Side-chain swaps in an antibody Fv against a DUF4176 protein

The target was a DUF4176 domain-containing protein from Erysipelotrichales: MLKEGTMVYFLMNGYVMSGQIMNVEGNEKEYTFSIEGYSGCEGPHVIYSNQIHYTVFLSQQEAEKYKDNPQMYLAAYC

The starting Fv, numbered sequentially along each chain, was: VH: QVQLQQPGSELVRPGASVKLSCKASGYTFKFTYMHWVKQRPGQGLEWIGNILYYDGKTNYNEKFKRKATLTVDTSSNTAYMELSSLTSEDSAVYFCTVHGLEYWGQGTSVTVSS VL: DVVMTQTPLSLPVSLGDQASISCRSSQSLLFIPGINLLHWYLQKPGQSPKLLIYKASNRQSGVPDRFSGSGSGTDFTLKISRVEAEDLGVYFCSQGLQKPVTFGGGTKLEIK

All structures and binding outcomes here were computed, with no measured affinities to support them.

1. The first variant combined VH G100L and E102T in CDR-H3. G100 had shared a backbone hydrogen bond with target G40, while E102 had rested against target G43 and bonded to its backbone. The calculation strongly disfavored the pair, and the starting design remained the incumbent. No reliable complex emerged. Leucine may have crowded a close backbone approach, or threonine may have been too short to replace glutamate.

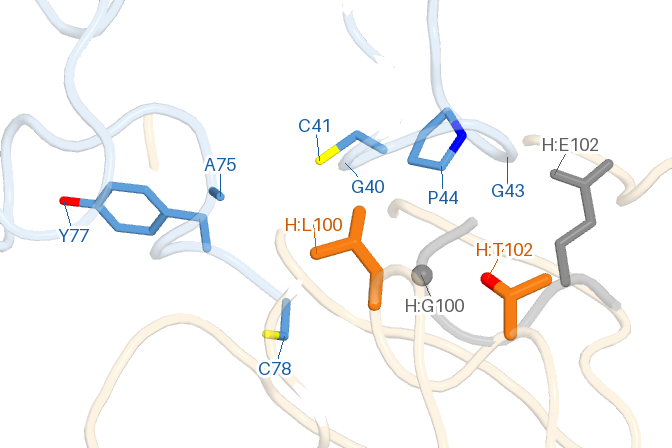
VH G100L and E102T near target G40, C41, G43 and P44, with old side chains gray, new ones orange and target residues blue. In every panel, a dashed line is a polar contact in that particular model; the discussion ignores those that don't recur across predictions.

2. VL G96T replaced a CDR-L3 glycine whose backbone had hydrogen-bonded to that of target C78, the C-terminal residue. This swap was predicted to impair binding severely. The model could not place the Fv with confidence. Threonine branches close to the main chain, so it probably needed room, or a backbone shape, that this site could not offer.

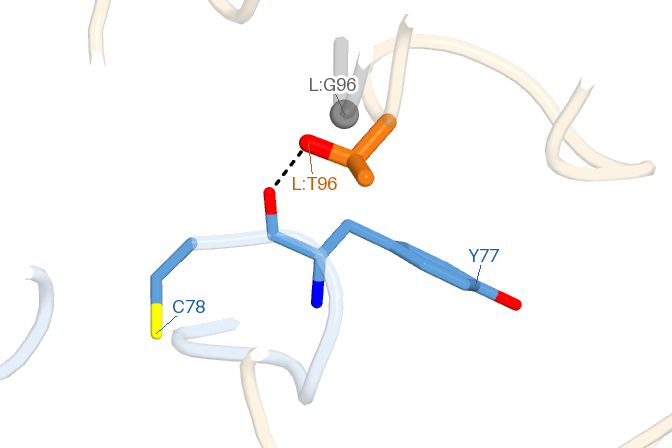
VL G96T beside target Y77 and C78.

3. VH L52M in CDR-H2 came with VH H99I in CDR-H3. L52 had leaned on target M12, and H99 had both touched and hydrogen-bonded to target S39. By the model, the variant was far less likely to bind. Its docking was uncertain. Isoleucine cannot make histidine's side-chain hydrogen bond, but its branched shape or the more flexible methionine could also have been responsible.

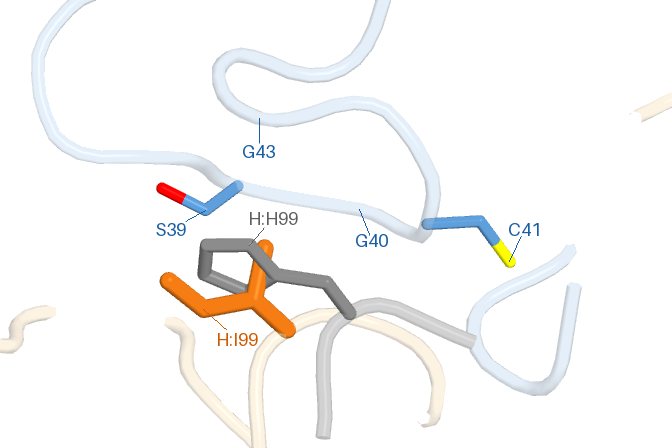
VH H99I with target S39, G40, C41 and G43.

4. VH G100R was paired with VL I32S in CDR-L1. The glycine had met the backbone of target G40, and the isoleucine had nestled among target Y48, N50, Q51 and Y54. The predicted effect was strongly negative, and no dependable arrangement was found. Plausibly, arginine added bulk where space was tight, while serine removed it where it was useful.

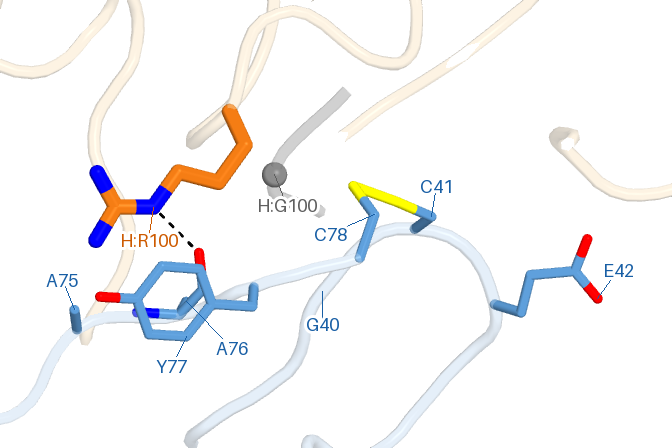
VH G100R near target G40, C41, E42 and C78.

5. This variant carried VH Y27H in CDR-H1 together with VH G100L. Y27 had hydrogen-bonded to target S39, next to the glycine's partner, target G40. The swaps were predicted to diminish binding sharply and left the interface unresolved. Suspicion fell on G100L, which variant 1 shared, although the shorter histidine might also have lost its reach to target S39.

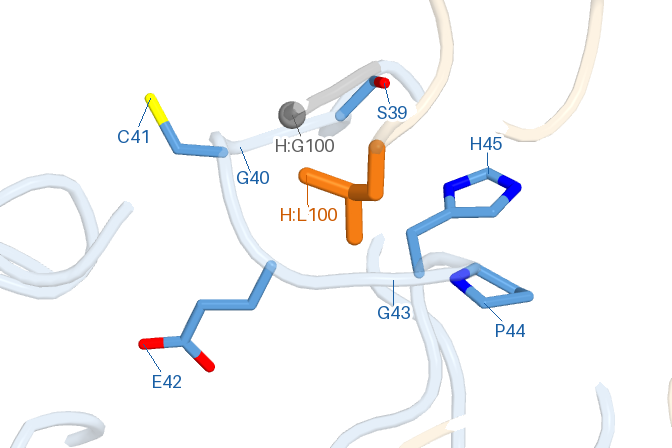
VH G100L along the target stretch from S39 to H45.

6. VL I32Q altered only the CDR-L1 residue lodged among target Y48, N50, Q51 and Y54. It was heavily disfavored by the calculation, which yielded no trustworthy contacts. Glutamine is about as large as isoleucine but polar and more flexible. Together with the serine of variant 4, this suggested that the tyrosine-lined patch preferred a compact hydrophobic partner.

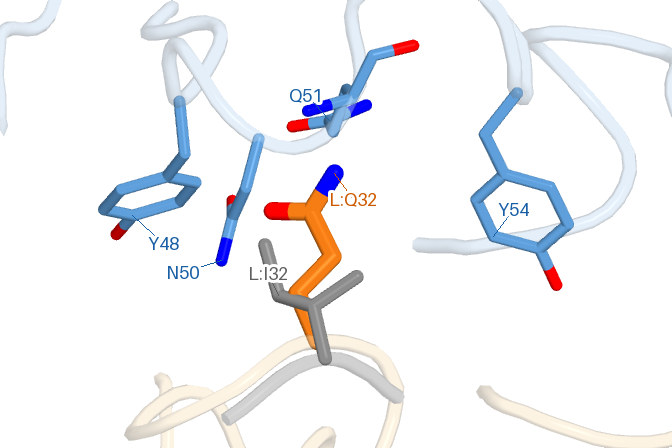
VL I32Q, laid onto the earlier design's pose, among target Y48, N50, Q51 and Y54.

7. VH F31N exchanged a CDR-H1 ring that had lain against target F10, M12, M17, G37 and Y38. The variant was less likely to bind, by the model. The Fv shifted, and asparagine kept target F10, M17 and Y38 within reach while gaining a backbone hydrogen bond with target S39. Among other changes, VH T32 lost its hydrogen bond to that serine. A small amide probably covered this greasy patch less well than phenylalanine had.

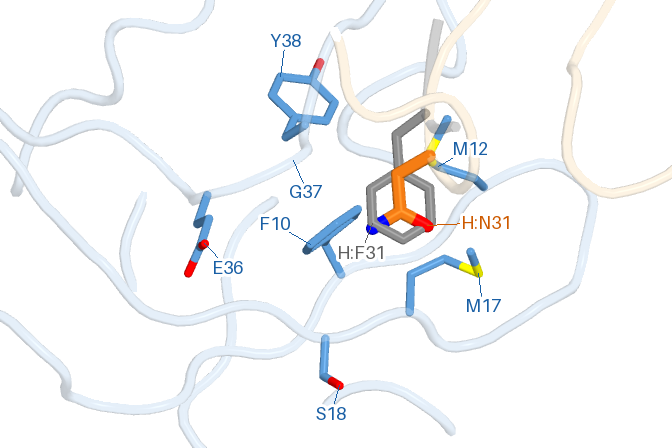
VH F31N facing target F10, M12, M17, G37 and Y38.

8. VL K99W changed a CDR-L3 lysine that had made no persistent contact with the target. The swap was predicted to boost binding greatly, and this variant became the incumbent. Tryptophan settled against target A75 and A76, and VH E102 gained contact with target E42. The backbone bonds from VH G100 to target G40 and from VL G96 to target C78 disappeared. Covering the small, nonpolar alanines of a helix with a broad ring apparently outweighed those losses.

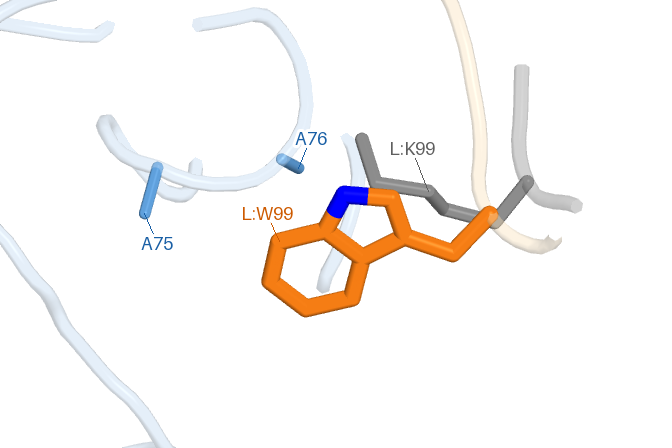
VL K99W beside target A75 and A76.

9. With VL W99 carried forward, the framework swap VL Y54R was combined with VL K55N in CDR-L2. The tyrosine had lain across target E42, G43 and P44, and the lysine had hydrogen-bonded to target Y48. Predicted binding was badly impaired, with no convincing placement of the Fv. Although arginine might seem suited to a nearby glutamate, losing the flat ring, the lysine's reach or both probably mattered more.

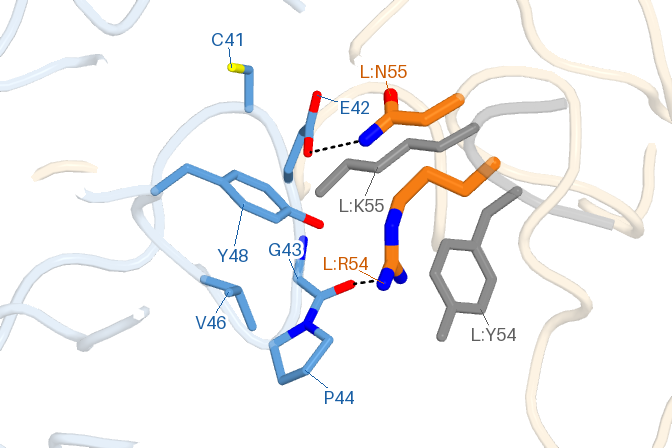
VL Y54R and K55N near target E42, G43, P44 and Y48.

10. VH G100V stood alone. In the incumbent, this glycine only grazed target G40, C41 and E42. The model judged the variant far less likely to bind and settled on no clear complex. Every variant with leucine, arginine or valine here had now fared poorly, and this one isolated the position. Glycine's value likely lay in its small size or backbone freedom, since its hydrogen bond was already gone.

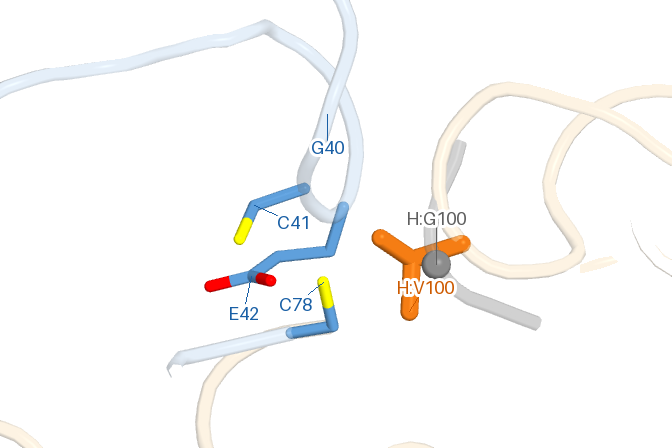
VH G100V with target G40, C41, E42 and C78.

11. VL F31I replaced the CDR-L1 phenylalanine that had pressed against target Q51, Y54, T55 and Y77. The predicted effect was large and negative. New contacts could not be assigned reliably. Because isoleucine is also hydrophobic, the result implied that the ring's length and flat face mattered among these target tyrosines.

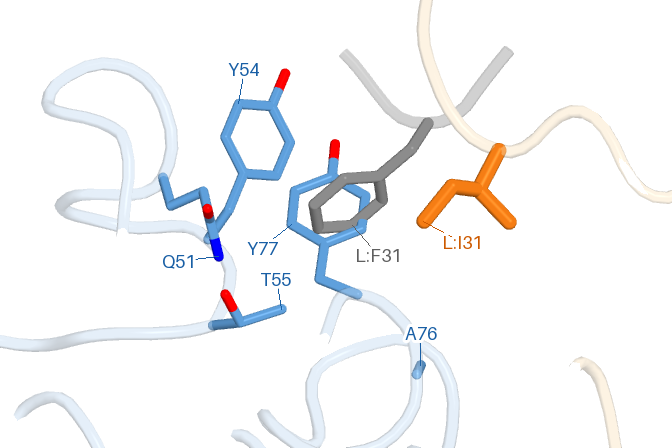
VL F31I amid target Q51, Y54, T55 and Y77.

12. VH D55L and K57A both lay in CDR-H2. D55 had only brushed target N13, whereas K57 had touched target N13 and Y15 and hydrogen-bonded to the latter. The pair was predicted to improve binding and joined VL W99 in a new incumbent. Leucine reached target Y15 and M17, and alanine retained contact with target N13 alone. The added hydrophobic packing may have repaid the lost hydrogen bond, but neither swap was tested by itself.

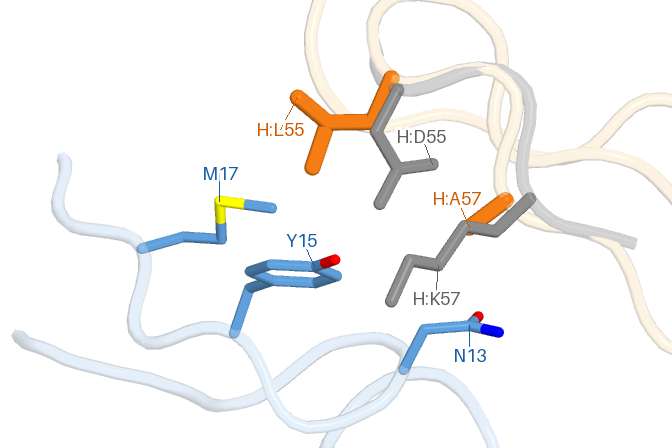
VH D55L and K57A beside target N13, Y15 and M17.

13. VL F31Y added a hydroxyl to the ring that sat against target Q51, Y54, T55 and Y77. The calculation disfavored it. Tyrosine traded that packing for contact with target A76 and hydrogen bonds to target Q51 and the A76 backbone. Meanwhile, VL W99 lost target A76 and picked up target L74. Accommodating the hydroxyl seemingly drew the ring from a better seat, at a cost the new bonds did not recover.

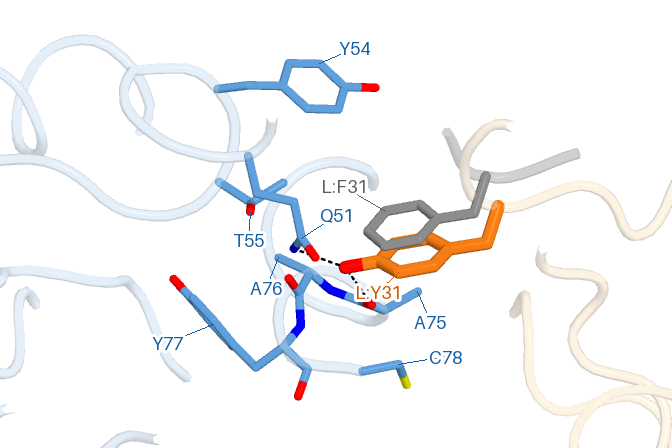
VL F31Y near target Q51, Y54, T55, A76 and Y77.

14. VH A57K restored the CDR-H2 lysine alongside VH H99R. A57 had touched target N13, and H99 had touched target S39. The predicted effect was neutral, so the incumbent stayed. Lysine regained target Y15. Arginine kept target S39, reached target H45 and hydrogen-bonded to both H45 and the target G43 backbone, while VH G100 recovered its bond to target G40. These richer contacts did not explain the lack of gain.

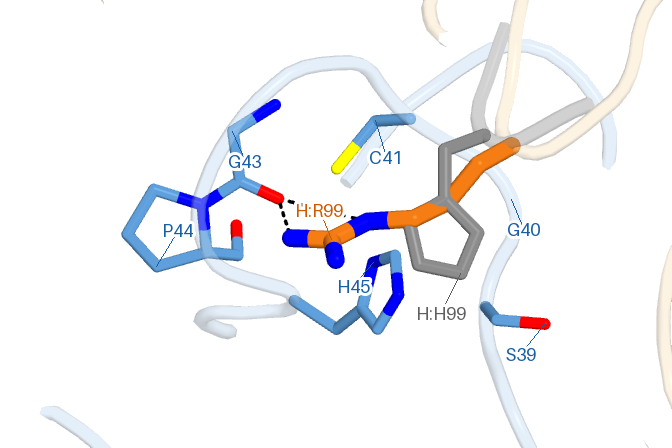
VH H99R with target S39, G43 and H45.

15. VH F31N was combined with the reversion VL W99K. The phenylalanine had covered target F10, M12, M17, G37 and Y38 and shared a backbone bond with G37, while the tryptophan had covered target A75 and A76. Together the swaps were predicted to diminish binding greatly. Asparagine touched target G37 and Y38 and made a backbone bond with target S39, and lysine lay against target Y77. Both nonpolar patches had lost their rings, the likely cause given variants 7 and 8.

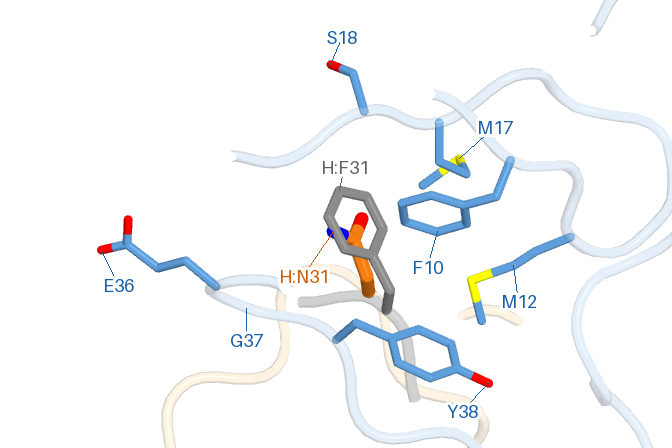
VH F31N near target F10, M12, M17, G37 and Y38.

16. VH H99Y enlarged the CDR-H3 ring that rested on target S39. By the model, this variant was about as likely to bind as the incumbent, which was retained. Tyrosine touched target S39 and H45 and formed a backbone bond with target E42. The backbone bonds of VH G100 and VL G96 also returned. As with arginine, the site appeared to accept a larger residue without rewarding its extra contacts.

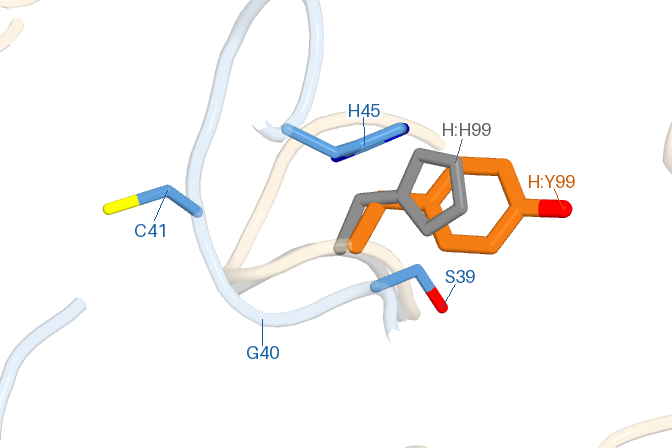
VH H99Y beside target S39, G40, C41 and H45.

17. VL L37P replaced a CDR-L1 leucine that had leaned on target Y77. Predicted binding was essentially unchanged, and the swap was not kept. Proline made no lasting target contact, but VH T32 gained contact with target S39, and VH T58 and H99 gained hydrogen bonds to target N13 and H45, respectively. Either the leucine contributed little or these adjustments offset its loss.

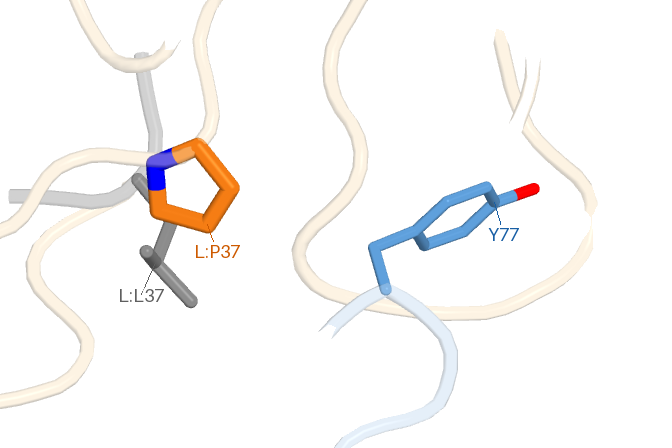
VL L37P next to target Y77.

The best design overall was variant 12, which carried VL K99W, VH D55L and VH K57A. Its interface was modelled with confidence, and it was predicted to bind far better than the starting Fv. Its sequence was: VH: QVQLQQPGSELVRPGASVKLSCKASGYTFKFTYMHWVKQRPGQGLEWIGNILYYLGATNYNEKFKRKATLTVDTSSNTAYMELSSLTSEDSAVYFCTVHGLEYWGQGTSVTVSS VL: DVVMTQTPLSLPVSLGDQASISCRSSQSLLFIPGINLLHWYLQKPGQSPKLLIYKASNRQSGVPDRFSGSGSGTDFTLKISRVEAEDLGVYFCSQGLQWPVTFGGGTKLEIK

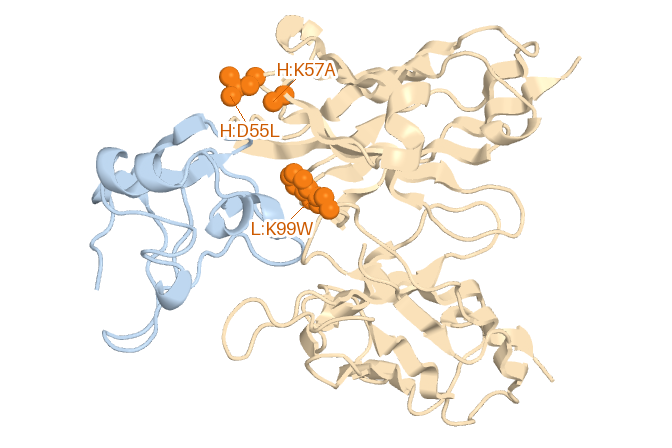
The whole final complex, with the target pale blue, the binder pale orange and side chains that differ from the start as orange spheres.

The predictions favored hydrophobic side chains matched in shape to several target patches. The clearest gain came from tryptophan at VL 99, over target A75 and A76. Phenylalanine was preferred at VH 31, against target F10, M12 and M17, and at VL 31, against target Y54 and Y77, where even tyrosine fell short. Isoleucine suited VL 32, beside target Y48. Leucine at VH 55 and alanine at VH 57 were favored as a pair near target N13, Y15 and M17, as was keeping VL Y54 and K55 near target P44 and Y48.

The calculations also favored leaving glycine at VH 100 and VL 96, where the binder approached the target backbone. They argued against adding bulk at those sites, or putting polar residues at VH 31 and VL 32. There was more latitude at VH 99, which tolerated tyrosine or, in a paired swap, arginine, and at VL 37, which tolerated proline. Extra hydrogen bonds alone brought no predicted gain and were a poor trade for well-fitted nonpolar packing.